Engineer: The target is a bacterial Roadblock/LAMTOR2 domain-containing protein: MVEGKPAQIVEVLRQLKQENPDVEALSVVSLDGLPIASLLPPDAEEDRVAAMSAAILALGERALDELKKGTLEQAYVKGEFGYVITTGIKNLAALMVVTNREAKLGMVMLTIKKGVEELSKLI

The starting design is an antibody Fv: VH: QVQLVQSGAEVKKPGASVKVSCKAFGYNFTKYAMHWVRQAPGQGLEWVGWIFPELGLARYAQKFQGRVTMTRDTSISTAYMELSRLRSDDTAVYYCARTDYRLLGRGFAYWGQGTMVTVSS VL: DIQMTQSPSSVSASVGDRVTIACQASQSIDDFLNWYQQRPGKAPQLLIYKASSLLSGVPSRFSGSGSGTDFTLTINSLQPEDFATYYCQQGLKSLLTFGGGTKLEIK

This is the structural model for those sequences.
Amino acid sequence: MVEGKPAQIVEVLRQLKQENPDVEALSVVSLDGLPIASLLPPDAEEDRVAAMSAAILALGERALDELKKGTLEQAYVKGEFGYVITTGIKNLAALMVVTNREAKLGMVMLTIKKGVEELSKLI
Amino acid sequence: QVQLVQSGAEVKKPGASVKVSCKAFGYNFTKYAMHWVRQAPGQGLEWVGWIFPELGLARYAQKFQGRVTMTRDTSISTAYMELSRLRSDDTAVYYCARTDYRLLGRGFAYWGQGTMVTVSS
Amino acid sequence: DIQMTQSPSSVSASVGDRVTIACQASQSIDDFLNWYQQRPGKAPQLLIYKASSLLSGVPSRFSGSGSGTDFTLTINSLQPEDFATYYCQQGLKSLLTFGGGTKLEIK
């Protein structure tokens, strides 16, 4: 493990979560489904979350390629109890953000934008 | 097309170290983890660990903790596996391998040709 | 760590036979199970990913099934080129693990 960078990534995630209380979980994953850093609730498995994030991204990329809509930037999944939003970081990794249903989407998108900007400096 | 080309065979004495290289062709080296898998003569496959080249972040199987170090040089698209304090039961073919995220499930779609490492006194 | 157990360790069969190889995980891996074929002196080759999906170019006589902890690889109507060693591998945990292998020998 390269010392320092994973810890700096976790600190970015911690700050993002503090700034938006409706954010319940965050993870940075490689595009091939490896967990890089995360803040997850106790009942979540980091490896499973990373695998699910990669699957969402892979399907999104296939859809965009088929429809000629370019490089995937973000995938948005709305569920009964909240949102799962996965946003690309320099086409090398992705930030996954999980929110409750009460989250205001505009605020979540601002949180994600800040997170991607800060993480881009580290990745 | 993806191609993984490994360094040549090595003969080492017990207690020494070995460093095997794997040069990647045909894809963005920093975007995908490189895995290492070994196989002792007449034995099964044994996963050693992975490295994510962009960050140099690595994870190892419990058996190899403390003896293996995985590194990379992104300027030449090359991954390395170093195994220290070699024992005779480290004699094996060492493969580098890569997944293909489009297939899902972290199966190894691409393999190097293997590097034989022989540890004998 | 997830332990992967293959059975049998070897099987003798004739061309044209149907062979089934089992793989068991120590805990649920959903369908994150991959199968490999390894011919002598060669690197392993991926045959089946996600328990049941055939990699492009793999003959249809190969099939995989299962989910959770119990998985099978089936080869219908064995061909001479199918005599090799087969491995399962779990891909759910990022610390990956392989089964012990099954050697398929000509009778």
């Amino acid at each position: 493990m390269v010392e320092g960078k994973p810890a700096q990534i976790v600190e970015v995630l911690r700050q993002l979560k503090q700034e938006n209380p409706d954010v319940e979980a965050l993870s940075v994953v490689s595009l091939d489904g490896l967990p890089i850093a995360s803040l997850l609730p106790p009942d979540a498995e980091e490896d499973r979350v990373a695998a699910m994030s990669a699957a969402i991204l892979a399907l999104g990329e296939r859809a965009l390629d088929e429809l000629k809509k370019g490089t995937l930037e973000q995938a948005y999944v709305k569920g009964e109890f909240g949102y799962v939003i996965t946003t690309g970081i320099k086409n090398l990794a992705a930030l996954m953000v999980v929110t409750n249903r009460e989250a205001k989407l505009g605020m979540v998108m601002l949180t994600i934008k800040k997170g991607v900007e800060e993480l881009s400096k580290l990745i | 097309q993806v191609q993984l080309v490994q360094s040549g065979a090595e003969v080492k004495k017990p207690g020494a170290s070995v460093k095997v290289s794997c040069k990647a062709f045909g894809y963005n080296f920093t975007k995908y983890a490189m895995h290492w898998v070994r196989q002792a003569p007449g034995q099964g496959l044994e996963w050693v660990g992975w490295i994510f080249p962009e960050l140099g972040l690595a994870r190892y199987a419990q058996k190899f903790q403390g003896r293996v170090t995985m590194t990379r040089d992104t300027s030449i698209s090359t991954a390395y596996m170093e195994l220290s304090r070699l024992r005779s039961d480290d004699t094996a073919v060492y493969y580098c391998a890569r997944t293909d995220y489009r297939l899902l499930g972290r199966g190894f779609a691409y393999w190097g040709q293997g590097t034989m490492v022989t540890v004998s006194s | 760590d997830i332990q992967m157990t293959q059975s049998p360790s070897s099987v003798s069969a004739s061309v044209g036979d149907r062979v089934t190889i089992a793989c068991q995980a120590s805990q649920s891996i959903d369908d994150f199970l991959n199968w490999y074929q390894q011919r002598p002196g060669k690197a392993p080759q991926l045959l089946i990913y996600k328990a049941s999906s055939l990699l492009s170019g793999v003959p249809s006589r190969f099939s995989g099934s299962g989910s959770g902890t119990d998985f099978t690889l089936t080869i219908n109507s064995l061909q001479p080129e199918d005599f090799a060693t087969y491995y399962c591998q779990q891909g759910l945990k990022s610390l990956l693990t392989f089964g012990g292998g099954t050697k398929l020998e000509i009778k």

How does it sit?

Analyst: Every structure and outcome here is predicted, and none is measured. Antibody residues are marked heavy or light and numbered sequentially along each chain.

Heavy CDR2 covers a hydrophobic patch around target Leu34, Ile36 and Leu92. Heavy CDR1 meets target Asp32, and heavy CDR3 reaches target Gly33, Ala55 and Glu61. The light chain faces the target's charged Glu45, Asp47 and Arg48.

Engineer: Does mutating heavy arginine 59 to glycine tighten the hold on the target?

Analyst: Seemingly not; the predicted grip loosens. Neither residue keeps a lasting contact with the target, so contacts don't explain the loss. The start remains the working design.

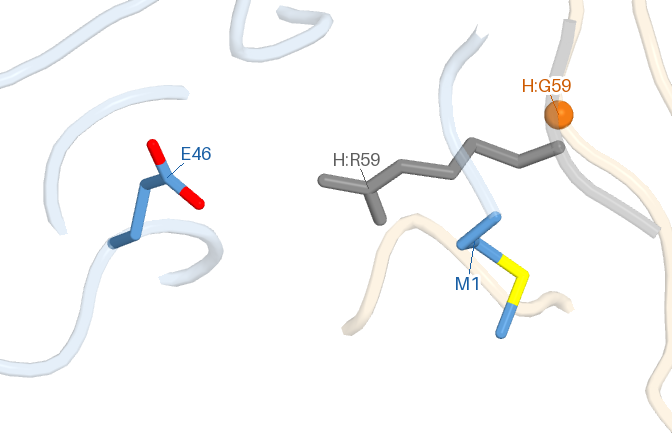
Heavy arginine 59 (gray) to glycine (orange), with target Met1 and Glu46 (blue). Throughout, dashed lines are the polar contacts of just the one model drawn; the description keeps to bonds found in a majority of the models.

Engineer: Does heavy arginine 106 to valine damage the interface?

Analyst: Yes, binding is expected to suffer. This CDR3 arginine hydrogen-bonds to the backbone of target Gly33 and rests against Ala51, whereas valine only grazes target Asp32. New contacts elsewhere apparently fail to compensate, and arginine stays.

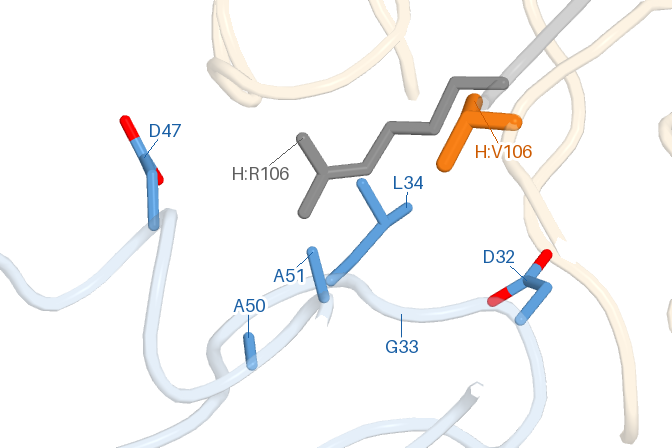
Heavy arginine 106 to valine, with target Asp32, Gly33 and Ala51.

Engineer: Is light serine 28 to glutamine predicted to improve on the working design?

Analyst: No, it is roughly equal, so serine stays. Both side chains merely brush target Arg48 from CDR1, and the extra length seems to add nothing.

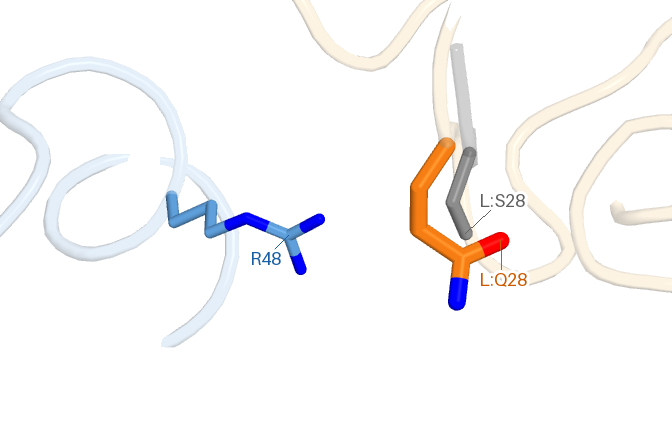
Light serine 28 to glutamine, with target Arg48.

Engineer: Is binding better after combining heavy glutamate 54 to phenylalanine, heavy tyrosine 101 to arginine and light aspartate 30 to asparagine?

Analyst: Not better; it is predicted to be about unchanged. Heavy Phe54 keeps target Leu92 and adds Ile123. Heavy Arg101 replaces a hydrogen bond to target Glu61 with a salt bridge, while neutral light Asn30 gives up the bridge to target Arg48. Gains and losses may cancel, and none of these mutations is kept.

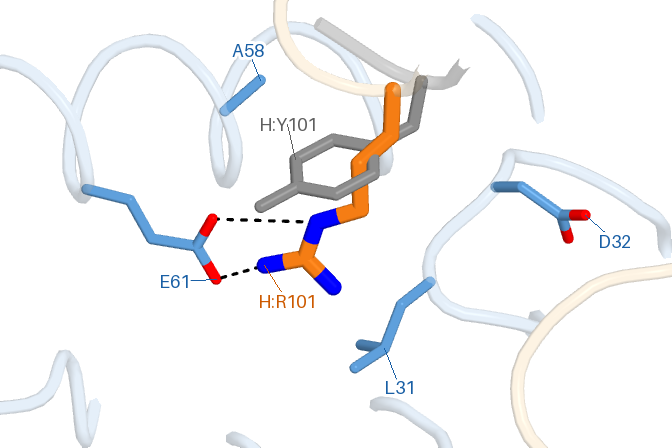
Heavy tyrosine 101 to arginine, with target Leu31, Asp32 and Glu61.

Engineer: Would heavy phenylalanine 52 to isoleucine make a stronger or a weaker candidate?

Analyst: Stronger, by the prediction. This CDR2 position stays against target Ile36 but trades Ser30 for Leu34. A compact, branched side chain may fit those aliphatic residues better than a flat ring. Heavy Tyr101 also picks up target Leu31, and light Ser94 target Pro35. The mutation enters the working design.

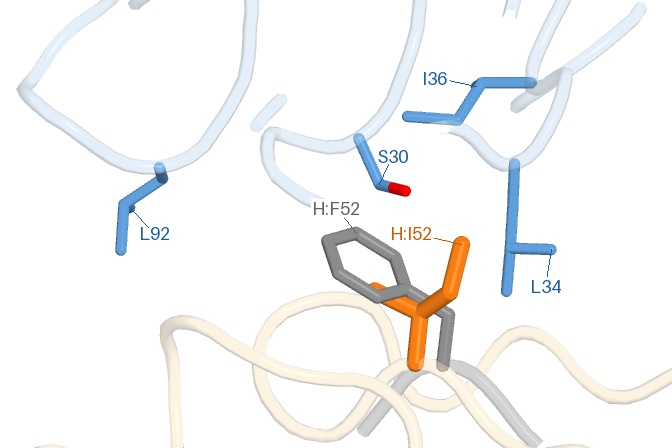
Heavy phenylalanine 52 to isoleucine, with target Ser30, Leu34 and Ile36.

Engineer: Is heavy arginine 106 to leucine harmful or helpful to the complex?

Analyst: Neither; it is modelled as roughly neutral. Arginine's hydrogen bonds, now to the backbones of target Gly33 and Asp47, disappear, and several other contacts shift. Leucine, however, settles against target Leu34, which may repay the loss in a way valine does not. Arginine is retained.

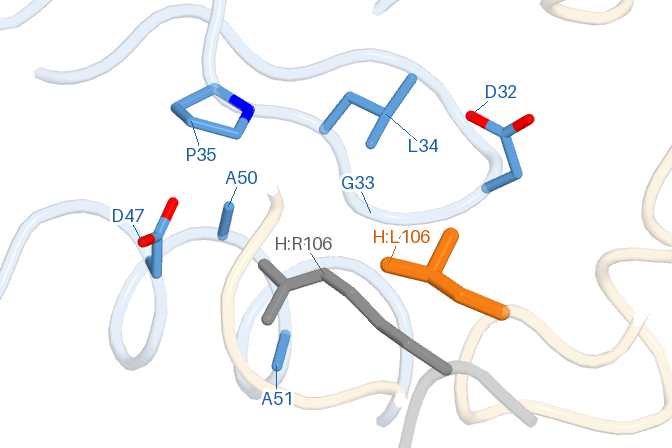
Heavy arginine 106 to leucine, with target Gly33, Leu34 and Asp47.

Engineer: Does a variant with heavy tyrosine 101 to phenylalanine, light aspartate 30 to leucine and light serine 94 to lysine hold on more tightly?

Analyst: Seemingly not; its computed grip loosens greatly. Heavy 101 loses its hydrogen bond to target Glu61, light 30 its salt bridge to target Arg48, and light 94 its side-chain hydrogen bond to target Asp47. These polar losses probably outweigh the lysine's new bridge to target Glu46, though no single mutation can be blamed. All are dropped.

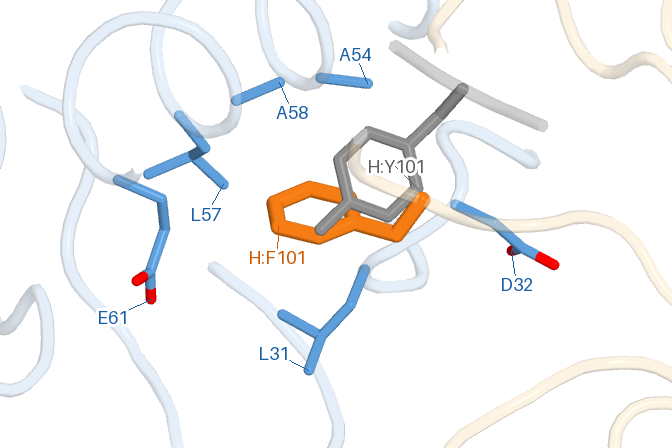
Heavy tyrosine 101 to phenylalanine, with target Leu31, Ala58 and Glu61.

Engineer: Does heavy threonine 30 to leucine damage the interface?

Analyst: No, it is predicted to benefit binding, and it joins the working design. Either CDR1 residue only skims target Leu92, and neighbouring heavy Lys31 and Tyr32 actually lose some packing, so the contacts leave this gain unexplained.

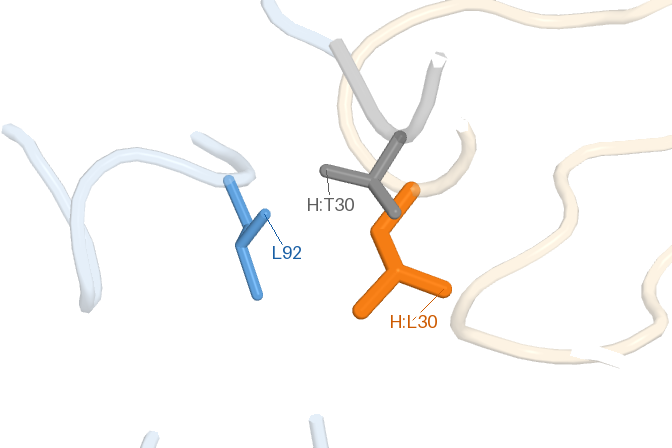
Heavy threonine 30 to leucine, with target Leu92.

Engineer: Is heavy leucine 57 to threonine predicted to be an improvement?

Analyst: No, a step backward. Leucine lies against target Pro6 and Ile36, while the smaller, more polar threonine scarcely reaches Pro6. Lost hydrophobic packing is the likely cause, despite a new salt bridge from heavy Arg59 to target Glu46. Leucine stays.

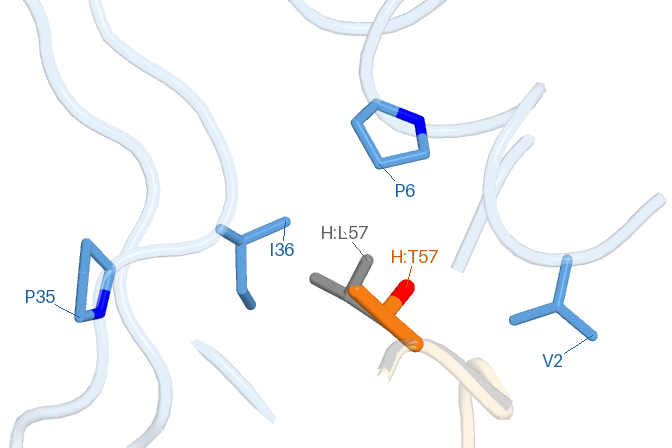
Heavy leucine 57 to threonine, with target Pro6 and Ile36.

Engineer: Is binding better after light leucine 92 to isoleucine, or not?

Analyst: Not better; essentially unchanged in the prediction. Both isomers lean on target Arg48 from CDR3, so the branch point seems unimportant. The working design keeps leucine.

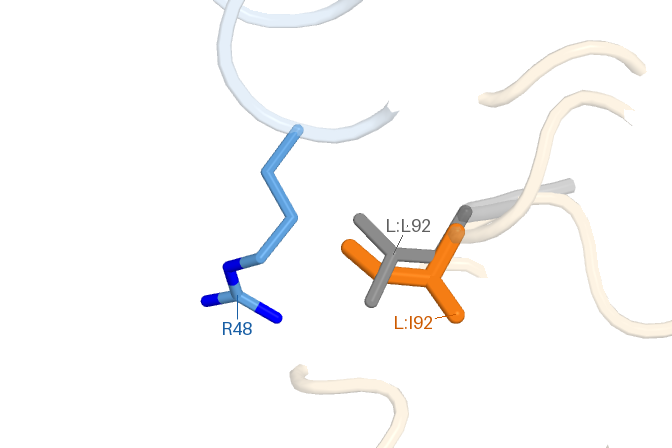
Light leucine 92 to isoleucine, with target Arg48.

Engineer: Would heavy leucine 55 to tyrosine be a stronger or a weaker candidate?

Analyst: Weaker, as modelled, so it is set aside. Both residues contact target Ile36 and Ile123, but adjacent heavy Glu54 loses its contact with target Ile123. The bulkier, hydroxyl-bearing ring may disturb how CDR2 sits on this nonpolar patch.

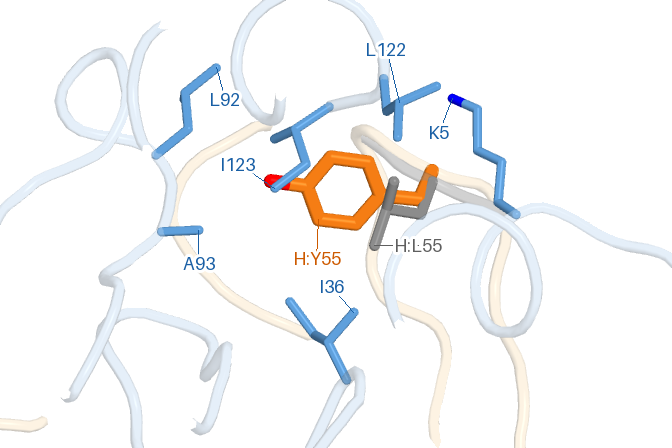
Heavy leucine 55 to tyrosine, with target Ile36 and Ile123.

Engineer: Is heavy leucine 104 to aspartate harmful or helpful?

Analyst: Neither; the computed effect is roughly neutral. Leucine sits against target Ala55 on a helix, and aspartate hardly meets it, suggesting that this CDR3 contact contributes little. The mutation is not carried forward.

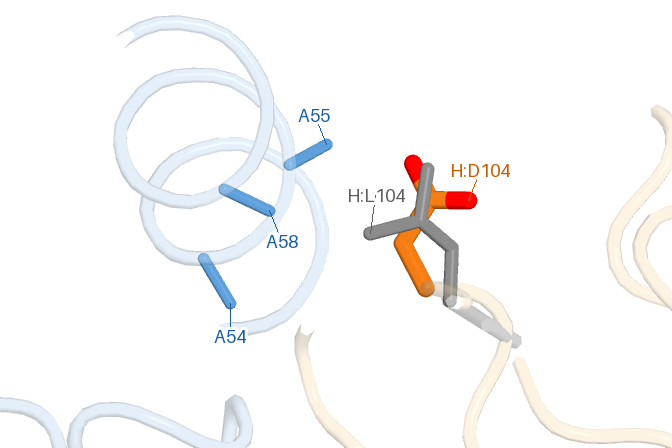
Heavy leucine 104 to aspartate, with target Ala54, Ala55 and Ala58.

Engineer: Do heavy tryptophan 50 to tyrosine, heavy glutamate 54 to lysine and heavy glycine 56 to glutamate together tighten the hold?

Analyst: Seemingly yes, by the prediction, and all enter the working design. Heavy Tyr50 meets target Leu34 as tryptophan does, and heavy 56 still has no stable partner. Heavy Lys54 keeps target Leu92 and Ile123 but replaces a salt bridge to target Lys90 with a normally unfavorable pairing of like charges. Heavy Tyr32 regains target Asp32, yet the contacts don't clearly explain the gain, and no one mutation can take credit.

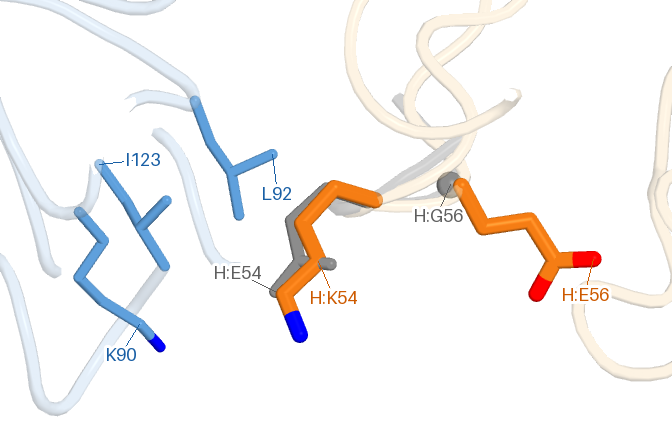
Heavy glutamate 54 to lysine and glycine 56 to glutamate, with target Lys90, Leu92 and Ile123.

Engineer: Does heavy alanine 33 to tryptophan damage the interface?

Analyst: Yes, predicted binding suffers badly. Alanine's backbone hydrogen bond to target Asp32 goes, and the large ring lands on target Ser30, Leu34 and Ile36. Meanwhile heavy Ile52 loses target Leu34 and heavy Leu55 loses target Ile36, suggesting that tryptophan crowds CDR2 off its patch. Alanine stays.

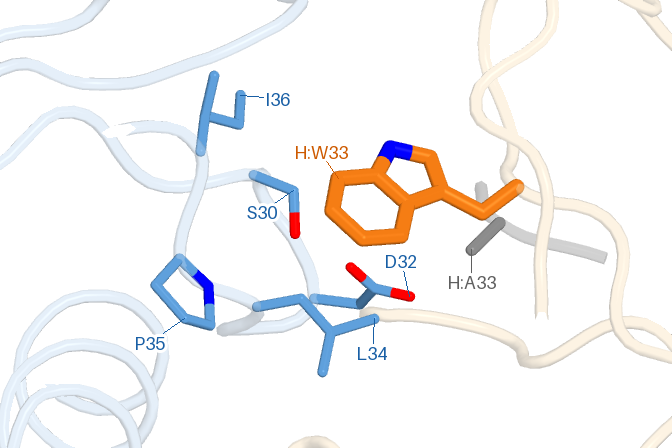
Heavy alanine 33 to tryptophan, with target Ser30, Asp32, Leu34 and Ile36.

Engineer: Is a step combining heavy lysine 31 to histidine, heavy leucine 55 to phenylalanine and heavy arginine 106 to serine predicted to be an improvement?

Analyst: No, a setback, and none is kept. Heavy His31 firms up a faint contact with target Asn91, and heavy Phe55 adds target Lys5 and Ile9. But heavy Ser106 loses the hydrogen bonds to target Gly33 and Asp47. That loss or the ring at heavy 55 could be responsible; this step cannot separate the mutations.

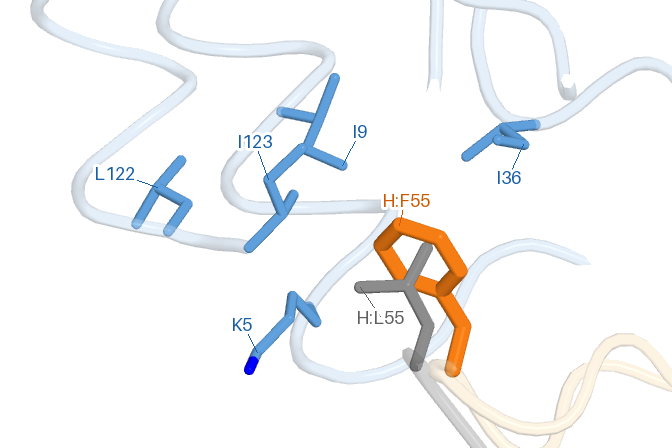
Heavy leucine 55 to phenylalanine, with target Lys5, Ile9, Ile36 and Ile123.

Engineer: Which design comes out best?

Analyst: The one whose heavy chain carries threonine 30 to leucine, tryptophan 50 to tyrosine, phenylalanine 52 to isoleucine, glutamate 54 to lysine and glycine 56 to glutamate, with the light chain unchanged. It is predicted to be far better than the start, with a confidently modelled interface.

Its sequence is: VH: QVQLVQSGAEVKKPGASVKVSCKAFGYNFLKYAMHWVRQAPGQGLEWVGYIIPKLELARYAQKFQGRVTMTRDTSISTAYMELSRLRSDDTAVYYCARTDYRLLGRGFAYWGQGTMVTVSS VL: DIQMTQSPSSVSASVGDRVTIACQASQSIDDFLNWYQQRPGKAPQLLIYKASSLLSGVPSRFSGSGSGTDFTLTINSLQPEDFATYYCQQGLKSLLTFGGGTKLEIK

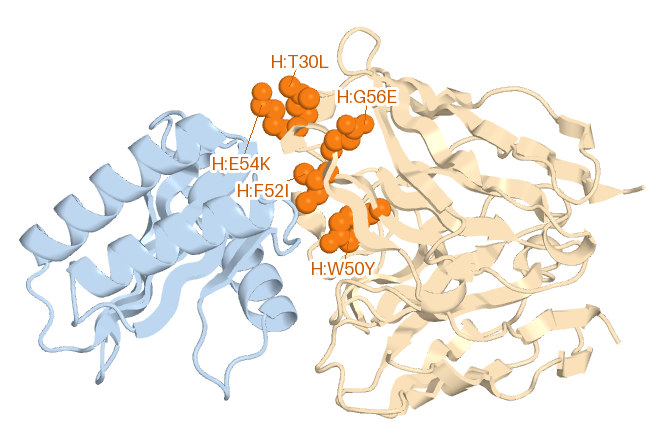
The whole final complex, with the target pale blue, the antibody pale orange and side chains that differ from the start as orange spheres.

Engineer: So what does this target want from a binder?

Analyst: The predictions favor aliphatic side chains at heavy 52, 55 and 57 over target Leu34, Ile36, Ile123 and Pro6, with a small residue at heavy 33 whose backbone can bond to target Asp32. Heavy 106 does best with arginine bonding to the target backbone or leucine supplying packing instead. Heavy Leu30 and Arg59, and heavy Tyr50, Lys54 and Glu56 as a set, are favored for unclear reasons.

On the charged side, the best design pairs light Asp30 with target Arg48, light Lys93 with target Glu45 and light Ser94 with target Asp47, though no step isolates them. Light 28, light 92 and heavy 104 tolerate the mutations tried.

The predictions argue against tryptophan at heavy 33, tyrosine at heavy 55, threonine at heavy 57, glycine at heavy 59, valine at heavy 106, and giving up several polar contacts at once.